# An antibody Fv against an actinomycete thioredoxin family protein

Target sequence: MTRQRRQIILLTQADCALCDHAKRVLVRVAADHPLAVEEIGLDTPAGRDLAVRHGVLFAPGVLLDGTPFGYGRLSEKKLRKALTRHAPPRTHE

Starting Fv, heavy chain (HC) and light chain (LC): VH: EVQLVESGGGLVQPGGSLRLSCAASGFTVSDYSMNWVRQAPGKGLEWVANIHRYTGKPYYVDSVRGRFTISRDNAKNSLYLQMNSLRAEDTAVYYCARFPTFTIIYNEEAEAYWGQGTLVTVSS VL: DIQMTQSPSTLSASVGDRVTITCRASQSIRSSLAWYQQKPRKAPKLLIYKASNLQSGVPSRFSGSGSGTEFTLTISSLQPDDFATYYCQQYYDPSGTFGGGTKVEIK

Here is the predicted structure of the unmutated complex.
């Protein structure tokens, strides 16, 4: 009945082509999966701390529901697969 | 409905301590960065402290660092500000606040919430 | 810390006037800027978020613009309810810094 909105944290920096790519992927995926995407700059203390905590070596970093998903070039296929595995089951399909 | 309710303000002598509390309802306090903001009489708003939603790490304005401690209790859904070594310049109304977040995809209306404030007076 | 410089500090205006308040950040905050209205002995009220988005229930005479380091709040035709103090706030980093405020007074 109610779908949970999945939480994405996108760790970004300025002049970042892979960050722009990730945003395009997230827009496409958001059309099919309920997402909330928060952007946090790697030039902020919180962004740097999250990158260190989760082993993000270069931009962009992606966290899914508070856990590391990946960094660098975001794979749409990998993301869609992860969202399917973690979605609450529907009561009837 | 979201509400933030501060308590624990009062009159205290310089060098004294107070603990401010903020009871949150309508949301889970640990899901959001939470802030204390103060306003001295006749003055502007000054951010005091933040506890970050994702890291739990505290941040402070320089004038209170080492004297104030922000914390949260998830079981009581509450935010706290422990204020030690109080000075006359700490006299202010203290607000508990949740600020807007920077979002890219989800265009829902921003949510900012403030309590009513609690007055702290530091005077001999 | 990101410093927010707001001007003017005080502004005298009449009902019907166009009012403009500016805010400058010491470094890029992208669009993470809010505008608040505050009346005496009240908590601040959110007017504008993400630099230009009008909060629900806020009259359309309020508008915001800017990105990066320079931001503007405009009241197109000042009303009696608009005499108040206005603050900009960055929420780009955890420090949540406010501008010094602009008191809008009756001329």

The site centred on a target strand running from Leu35 to Gly41, flanked by helices. CDR-H3 hydrogen-bonded to the backbone of Val37 and Glu39 and packed against the helix bearing Leu26, Val27 and Ala30. CDR-H2 met Glu38 and the helix from Pro45 to Arg53, while the light chain reached Thr12, Glu39, Asp43, Thr44 and Ala46.

Binder residues are marked HC or LC and numbered sequentially along each chain; unmarked residues belong to the target. Each variant was made from the template, the best design up to that point. All structures and outcomes were computed, and none was tested experimentally.

## 1. HC Y59I and HC F102K

Against the starting template, HC Y59I with HC F102K was predicted to bind much more weakly. HC Ile59 lost the tyrosine's packing on Pro45. HC Lys102 kept the packing and backbone hydrogen bond with Glu39 but gained no salt bridge, and HC Ile104 lost its backbone bond to Val37. Both substitutions were discarded.

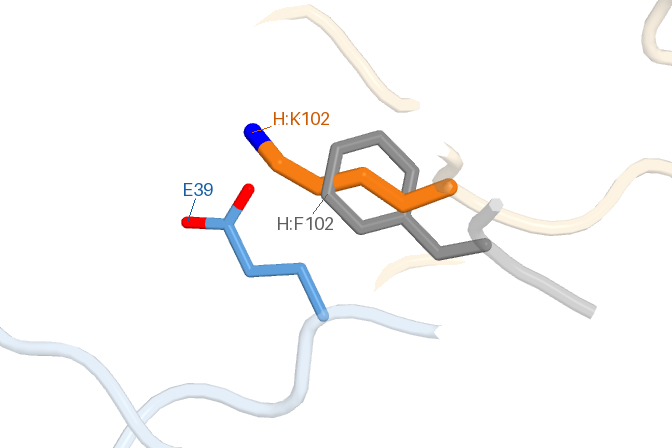
HC F102K beside Glu39, with the old side chain gray, the new one orange and the target blue. In every panel, a dashed line is a polar contact in that particular model; the discussion ignores those that don't recur across predictions.

## 2. HC F102L, LC R30L and LC Y92L

HC F102L, LC R30L and LC Y92L together seemed to hurt predicted binding severely, and the complex could not be modelled reliably. Leucine could supply neither the salt bridge from LC Arg30 to Glu39 nor the hydrogen bond from LC Tyr92 to Asp43, which may explain the loss.

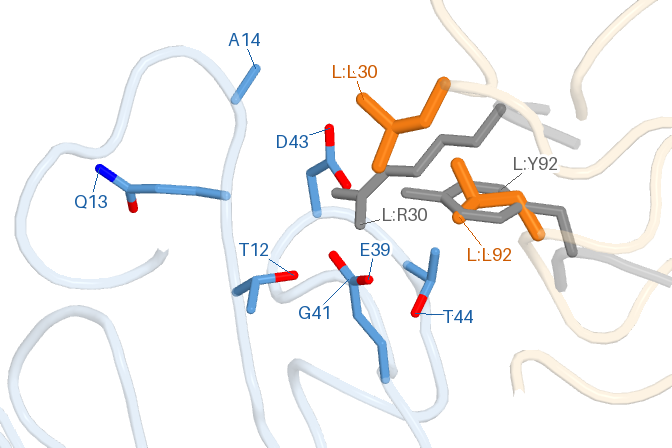
LC R30L and LC Y92L near Thr12, Glu39, Asp43 and Thr44.

## 3. HC Y54L and LC P94D

HC Y54L with LC P94D appeared to help predicted binding. HC Leu54 gave up the tyrosine's contacts with Glu38 and Ile40 but stayed on Ile9 and Leu50, aliphatic partners suited to leucine. LC Asp94 kept the packing on Ala46, reached Pro45 and hydrogen-bonded to the Ala46 backbone. Either could have been responsible, and both entered the template.

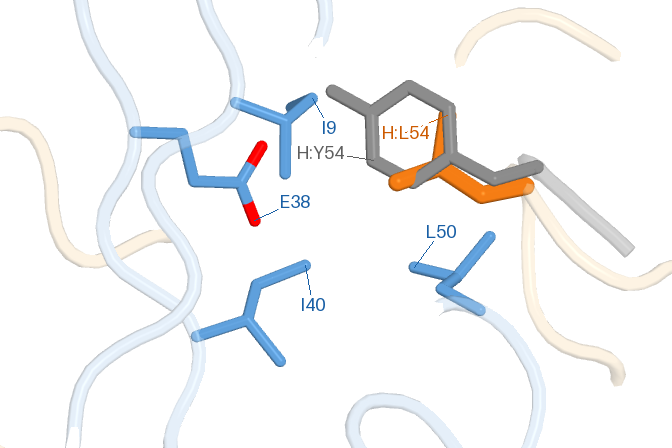
HC Y54L among Ile9, Glu38, Ile40 and Leu50.

## 4. HC Y106R, LC Y92H and LC D94E

Relative to the new template, HC Y106R, LC Y92H and LC D94E gave weaker predicted binding. HC Arg106 replaced packing on Arg5 and Ala36 with a positive charge close to Arg5. LC His92 still hydrogen-bonded to Asp43 but no longer packed on it or Thr44. LC Glu94 preserved the aspartate's contacts, so the other changes were likelier causes.

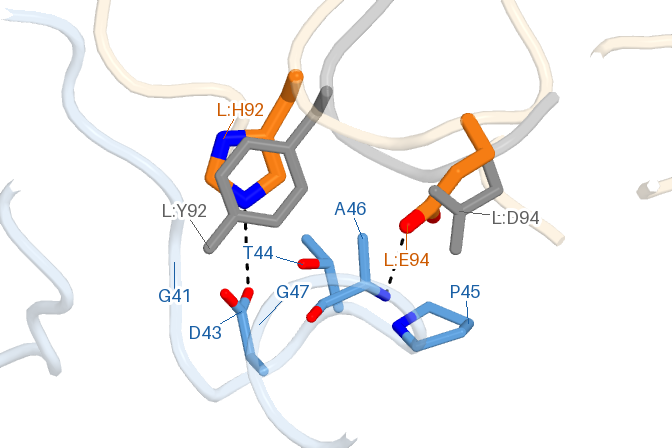
LC D94E and LC Y92H along Asp43, Thr44, Pro45 and Ala46.

## 5. HC S30A, LC Y92S and LC D94Y

HC S30A, LC Y92S and LC D94Y seemed very damaging to predicted binding, leaving no dependable pose. HC Ser30 had made no lasting target contact. In CDR-L3, serine was probably too short to replace LC Tyr92 at Asp43, and LC Tyr94 may have crowded Pro45 and Ala46.

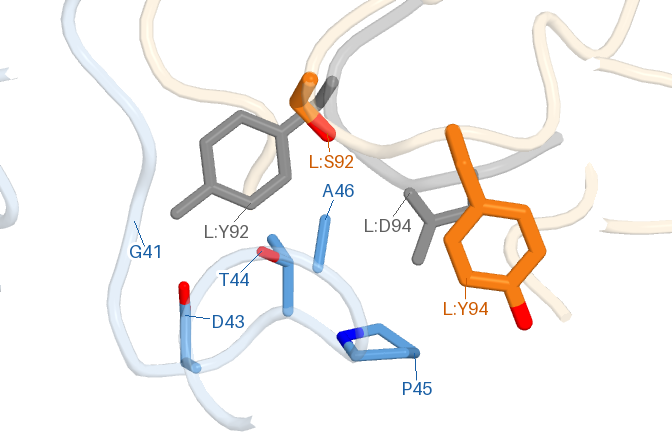
LC D94Y and LC Y92S near Asp43, Thr44, Pro45 and Ala46.

## 6. LC D93N and LC D94R

LC D93N with LC D94R appeared to weaken modelled binding greatly, again without a trustworthy structure. The replaced aspartates had rested on Thr44, Pro45 and Ala46. Backbone amides at the start of a helix generally favor acceptors and negative charge, so arginine may have been a poor match.

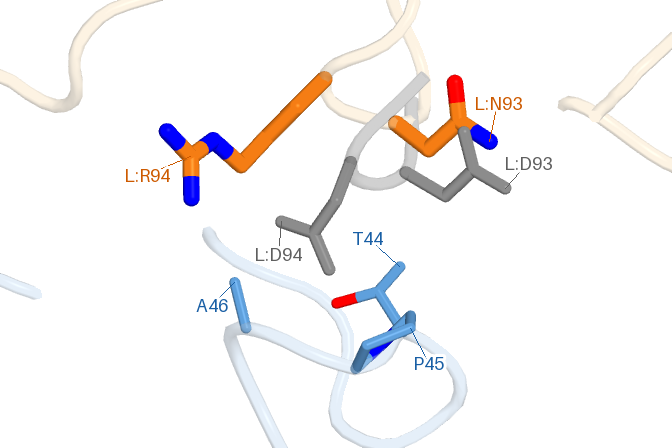
LC D94R and LC D93N beside Thr44, Pro45 and Ala46.

## 7. HC F102M

Compared with the template, HC F102M was predicted to bind more strongly, and it was carried forward. Methionine kept the same packing and backbone hydrogen bond with Glu39, so the contacts did not explain the gain. A flexible, uncharged side chain may have fitted the strand edge more easily than a ring.

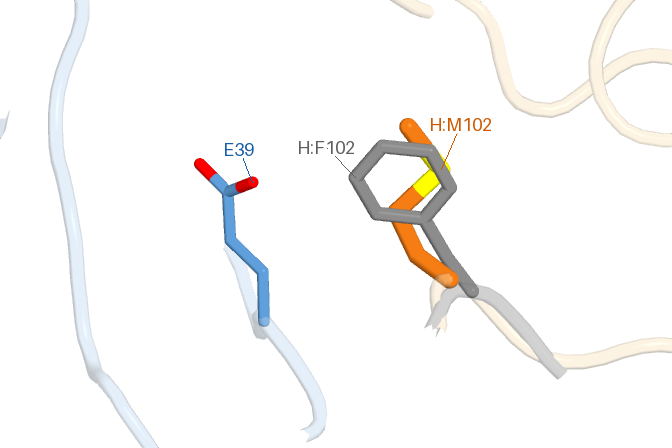
HC F102M beside Glu39.

## 8. HC L54A, LC Y92I and LC D94N

HC L54A, LC Y92I and LC D94N seemed to cost a great deal of predicted affinity. HC Ala54 kept Leu50 but fell short of Ile9. LC Ile92 lost Gly41 and Asp43 and only grazed Thr44, while LC Asn94 left Ala46. LC Arg30 also lost its hydrogen bond to Thr12, suggesting a general loosening on the light-chain side.

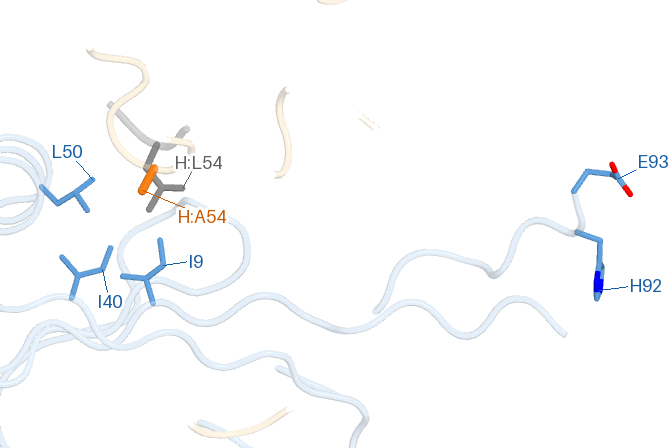
HC L54A near Ile9, Ile40 and Leu50.

## 9. HC T55Q, HC T101Y and LC R30T

HC T55Q, HC T101Y and LC R30T appeared to harm predicted binding markedly, and the Fv shifted on the target. HC Gln55 hydrogen-bonded to Arg53 but, of the threonine's packing partners, retained only Leu50. HC Tyr101 still lay against Glu38. LC Thr30 lost Thr12, Gln13 and the Glu39 salt bridge, plausibly releasing an anchor.

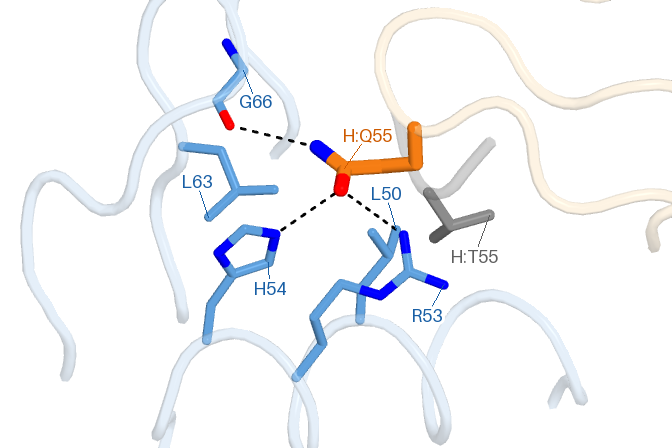
HC T55Q near Leu50 and Arg53, with the old binder overlaid on the new pose.

## 10. HC A112Y and LC I29V

Against the template, HC A112Y with LC I29V was predicted to be roughly equivalent, and neither was kept. Neither position engaged the target before or after. In CDR-H3, HC Ile104 gained packing on Leu10, while HC Ile105 lost a backbone bond to Val37 and HC Tyr106 left Ala36.

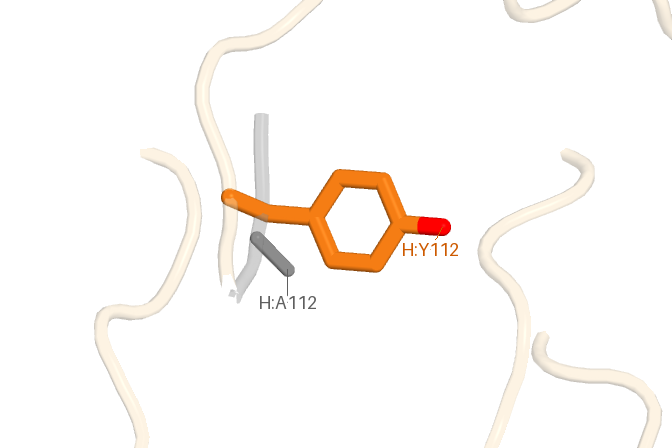
HC A112Y, with no target residue close enough to be drawn.

## 11. LC I29V

LC I29V alone seemed neutral for predicted binding and was not retained. Although next to LC Arg30, the position had no stable contact with the target, and removing a methyl group evidently mattered little.

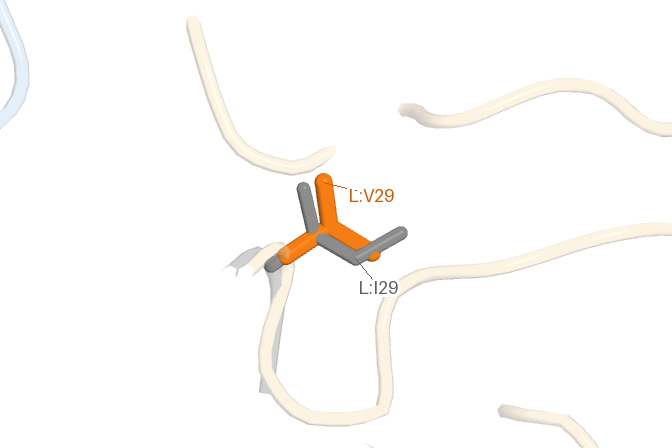
LC I29V, with no target residue within drawing range.

## 12. HC Y59K, HC Y106R and LC R30S

HC Y59K, HC Y106R and LC R30S appeared to hurt predicted binding. HC Lys59 left Pro45, HC Arg106 again set a like charge near Arg5, and LC Ser30 lost all the arginine's contacts, including the Glu39 salt bridge. Electrostatics probably worsened at both ends of the strand.

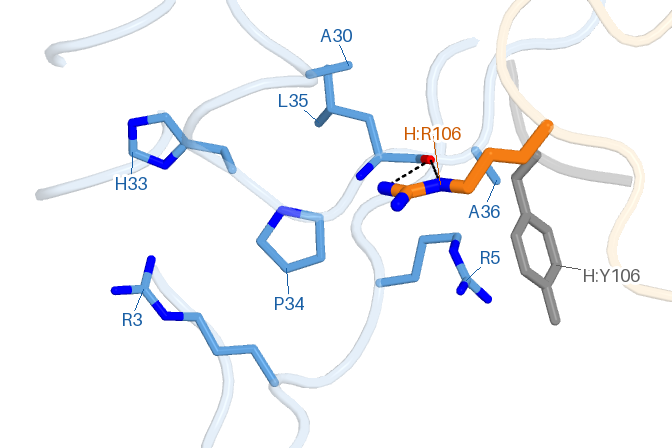
HC Y106R near Arg3, Arg5, Leu35 and Ala36.

## 13. HC Y59I

Beside the template, HC Y59I alone was about equal in predicted affinity and was not adopted. The packing on Pro45 disappeared and was apparently dispensable. This pointed to HC F102K as the likelier liability in variant 1, although the template had since changed.

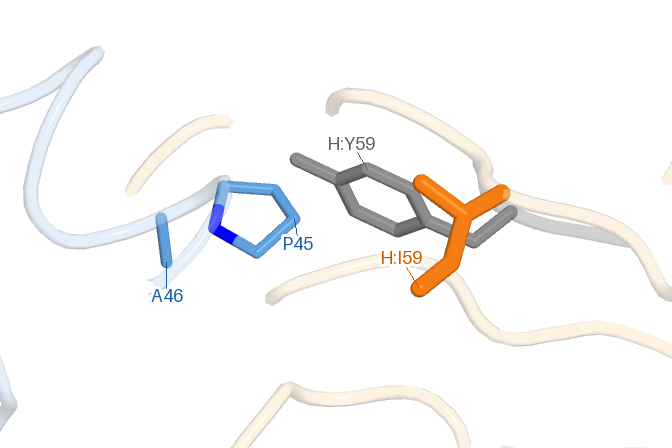
HC Y59I near Pro45 and Ala46.

## 14. HC T55L and HC I104T

HC T55L with HC I104T seemed to reduce predicted binding. HC Leu55 kept Ala46, Asp49 and Leu50 but lost Arg53. The smaller, polar HC Thr104 lost both packing and backbone bonding with Val37, and HC Ile105 lost its own bond there. New hydrogen bonds from HC Thr103 and HC Tyr106 to the strand apparently did not compensate.

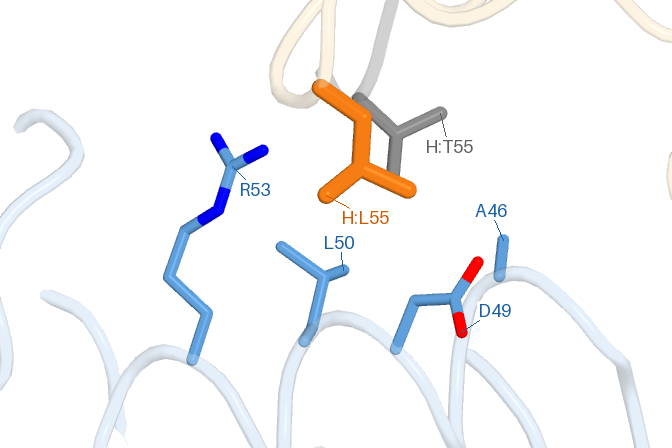
HC T55L against Ala46, Asp49, Leu50 and Arg53.

## 15. HC H52N, HC E111D and LC D93T

HC H52N, HC E111D and LC D93T appeared to improve predicted binding, and all joined the template. HC Asn52 only brushed Ala46, where histidine had packed; HC Asp111, like the glutamate, stayed off the target; and LC Thr93 remained on Thr44. HC Thr55 left Ala46, and LC Asp94 lost its hydrogen bond there. The contacts offered no explanation, though removing a charge near Asp43 may have helped.

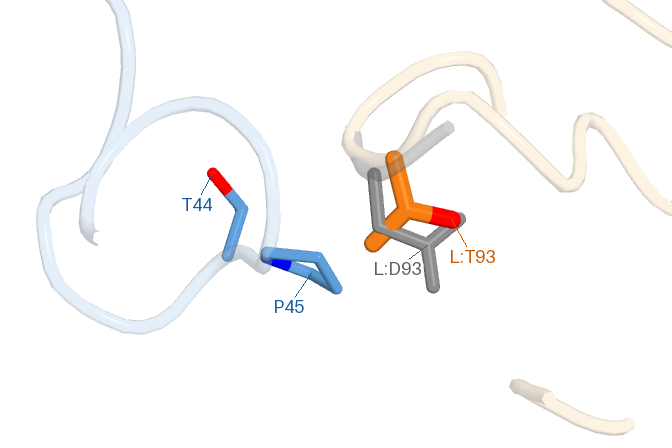
LC D93T beside Thr44 and Pro45.

## 16. HC T101R

Relative to this template, HC T101R was predicted to bind about equally and was not kept. Arginine retained the packing on Glu38 and added a salt bridge. HC Arg53 had paired with Glu38 from the outset, so another cation may have offered little.

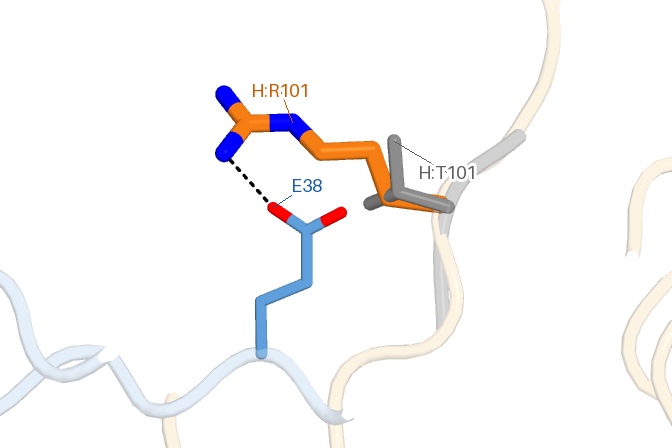
HC T101R beside Glu38.

## 17. HC Y106R and LC Y92R

HC Y106R with LC Y92R seemed to weaken predicted binding, and the template stood. HC Arg106 lost the packing on Arg5 and Ala36. LC Arg92 formed a salt bridge with Asp43 but gave up the ring's packing on Gly41, Asp43 and Thr44. The ion pair apparently could not offset the loss of both tyrosines.

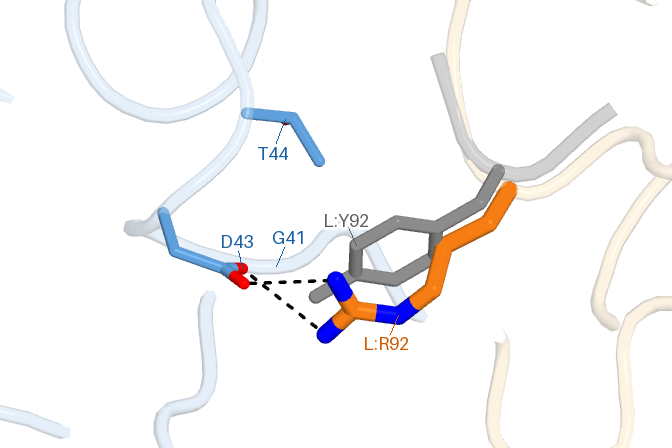
LC Y92R near Gly41, Asp43 and Thr44.

## The final design

Variant 15 was the best overall, carrying HC H52N, Y54L, F102M and E111D with LC D93T and P94D. Its interface was modelled with confidence, and it was predicted to bind far better than the starting Fv.

Final sequence: VH: EVQLVESGGGLVQPGGSLRLSCAASGFTVSDYSMNWVRQAPGKGLEWVANINRLTGKPYYVDSVRGRFTISRDNAKNSLYLQMNSLRAEDTAVYYCARFPTMTIIYNEEADAYWGQGTLVTVSS VL: DIQMTQSPSTLSASVGDRVTITCRASQSIRSSLAWYQQKPRKAPKLLIYKASNLQSGVPSRFSGSGSGTEFTLTISSLQPDDFATYYCQQYYTDSGTFGGGTKVEIK

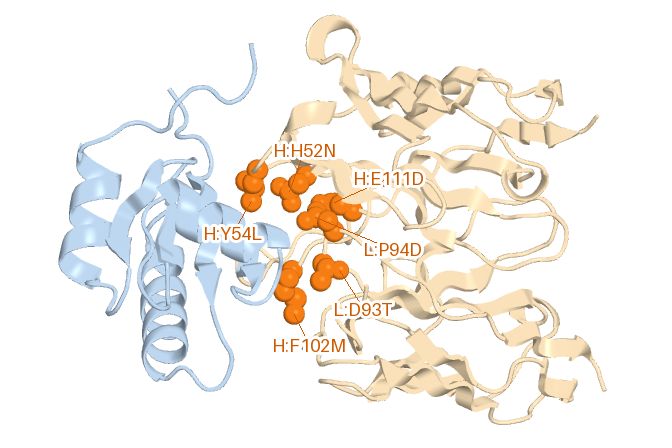
The final complex, with the target pale blue, the binder pale orange and the substituted side chains as orange spheres.

## What the target asked of a binder

The predictions favored a CDR-H3 paired with the backbone of Val37 and Glu39. Methionine was preferred to phenylalanine at HC 102, the only gain traced to a single substitution. HC Ile104 and HC Ile105 supplied aliphatic packing on Val37 and the neighboring helix. In CDR-H2, the best design placed HC Leu54 on Ile9 and Leu50, a compact HC Thr55 against Asp49, Leu50 and Arg53, and HC Arg53 and HC Lys57 opposite Glu38 and Asp49.

The predictions also favored keeping LC Arg30 at Thr12 and Glu39, LC Tyr92 for both packing and hydrogen bonding at Asp43, and HC Tyr106 on Arg5 and Ala36. Every variant that replaced one of these fared worse, though always with other substitutions present. HC 59 and LC 29 tolerated the aliphatic replacements tried.

The changes to avoid, on the same computed and mostly combined evidence, were lysine at HC 102, arginine at HC 106, large side chains at LC 94, and smaller ones in place of HC Leu54 or HC Ile104. Despite the acidic site, no variant that added a salt bridge improved predicted binding.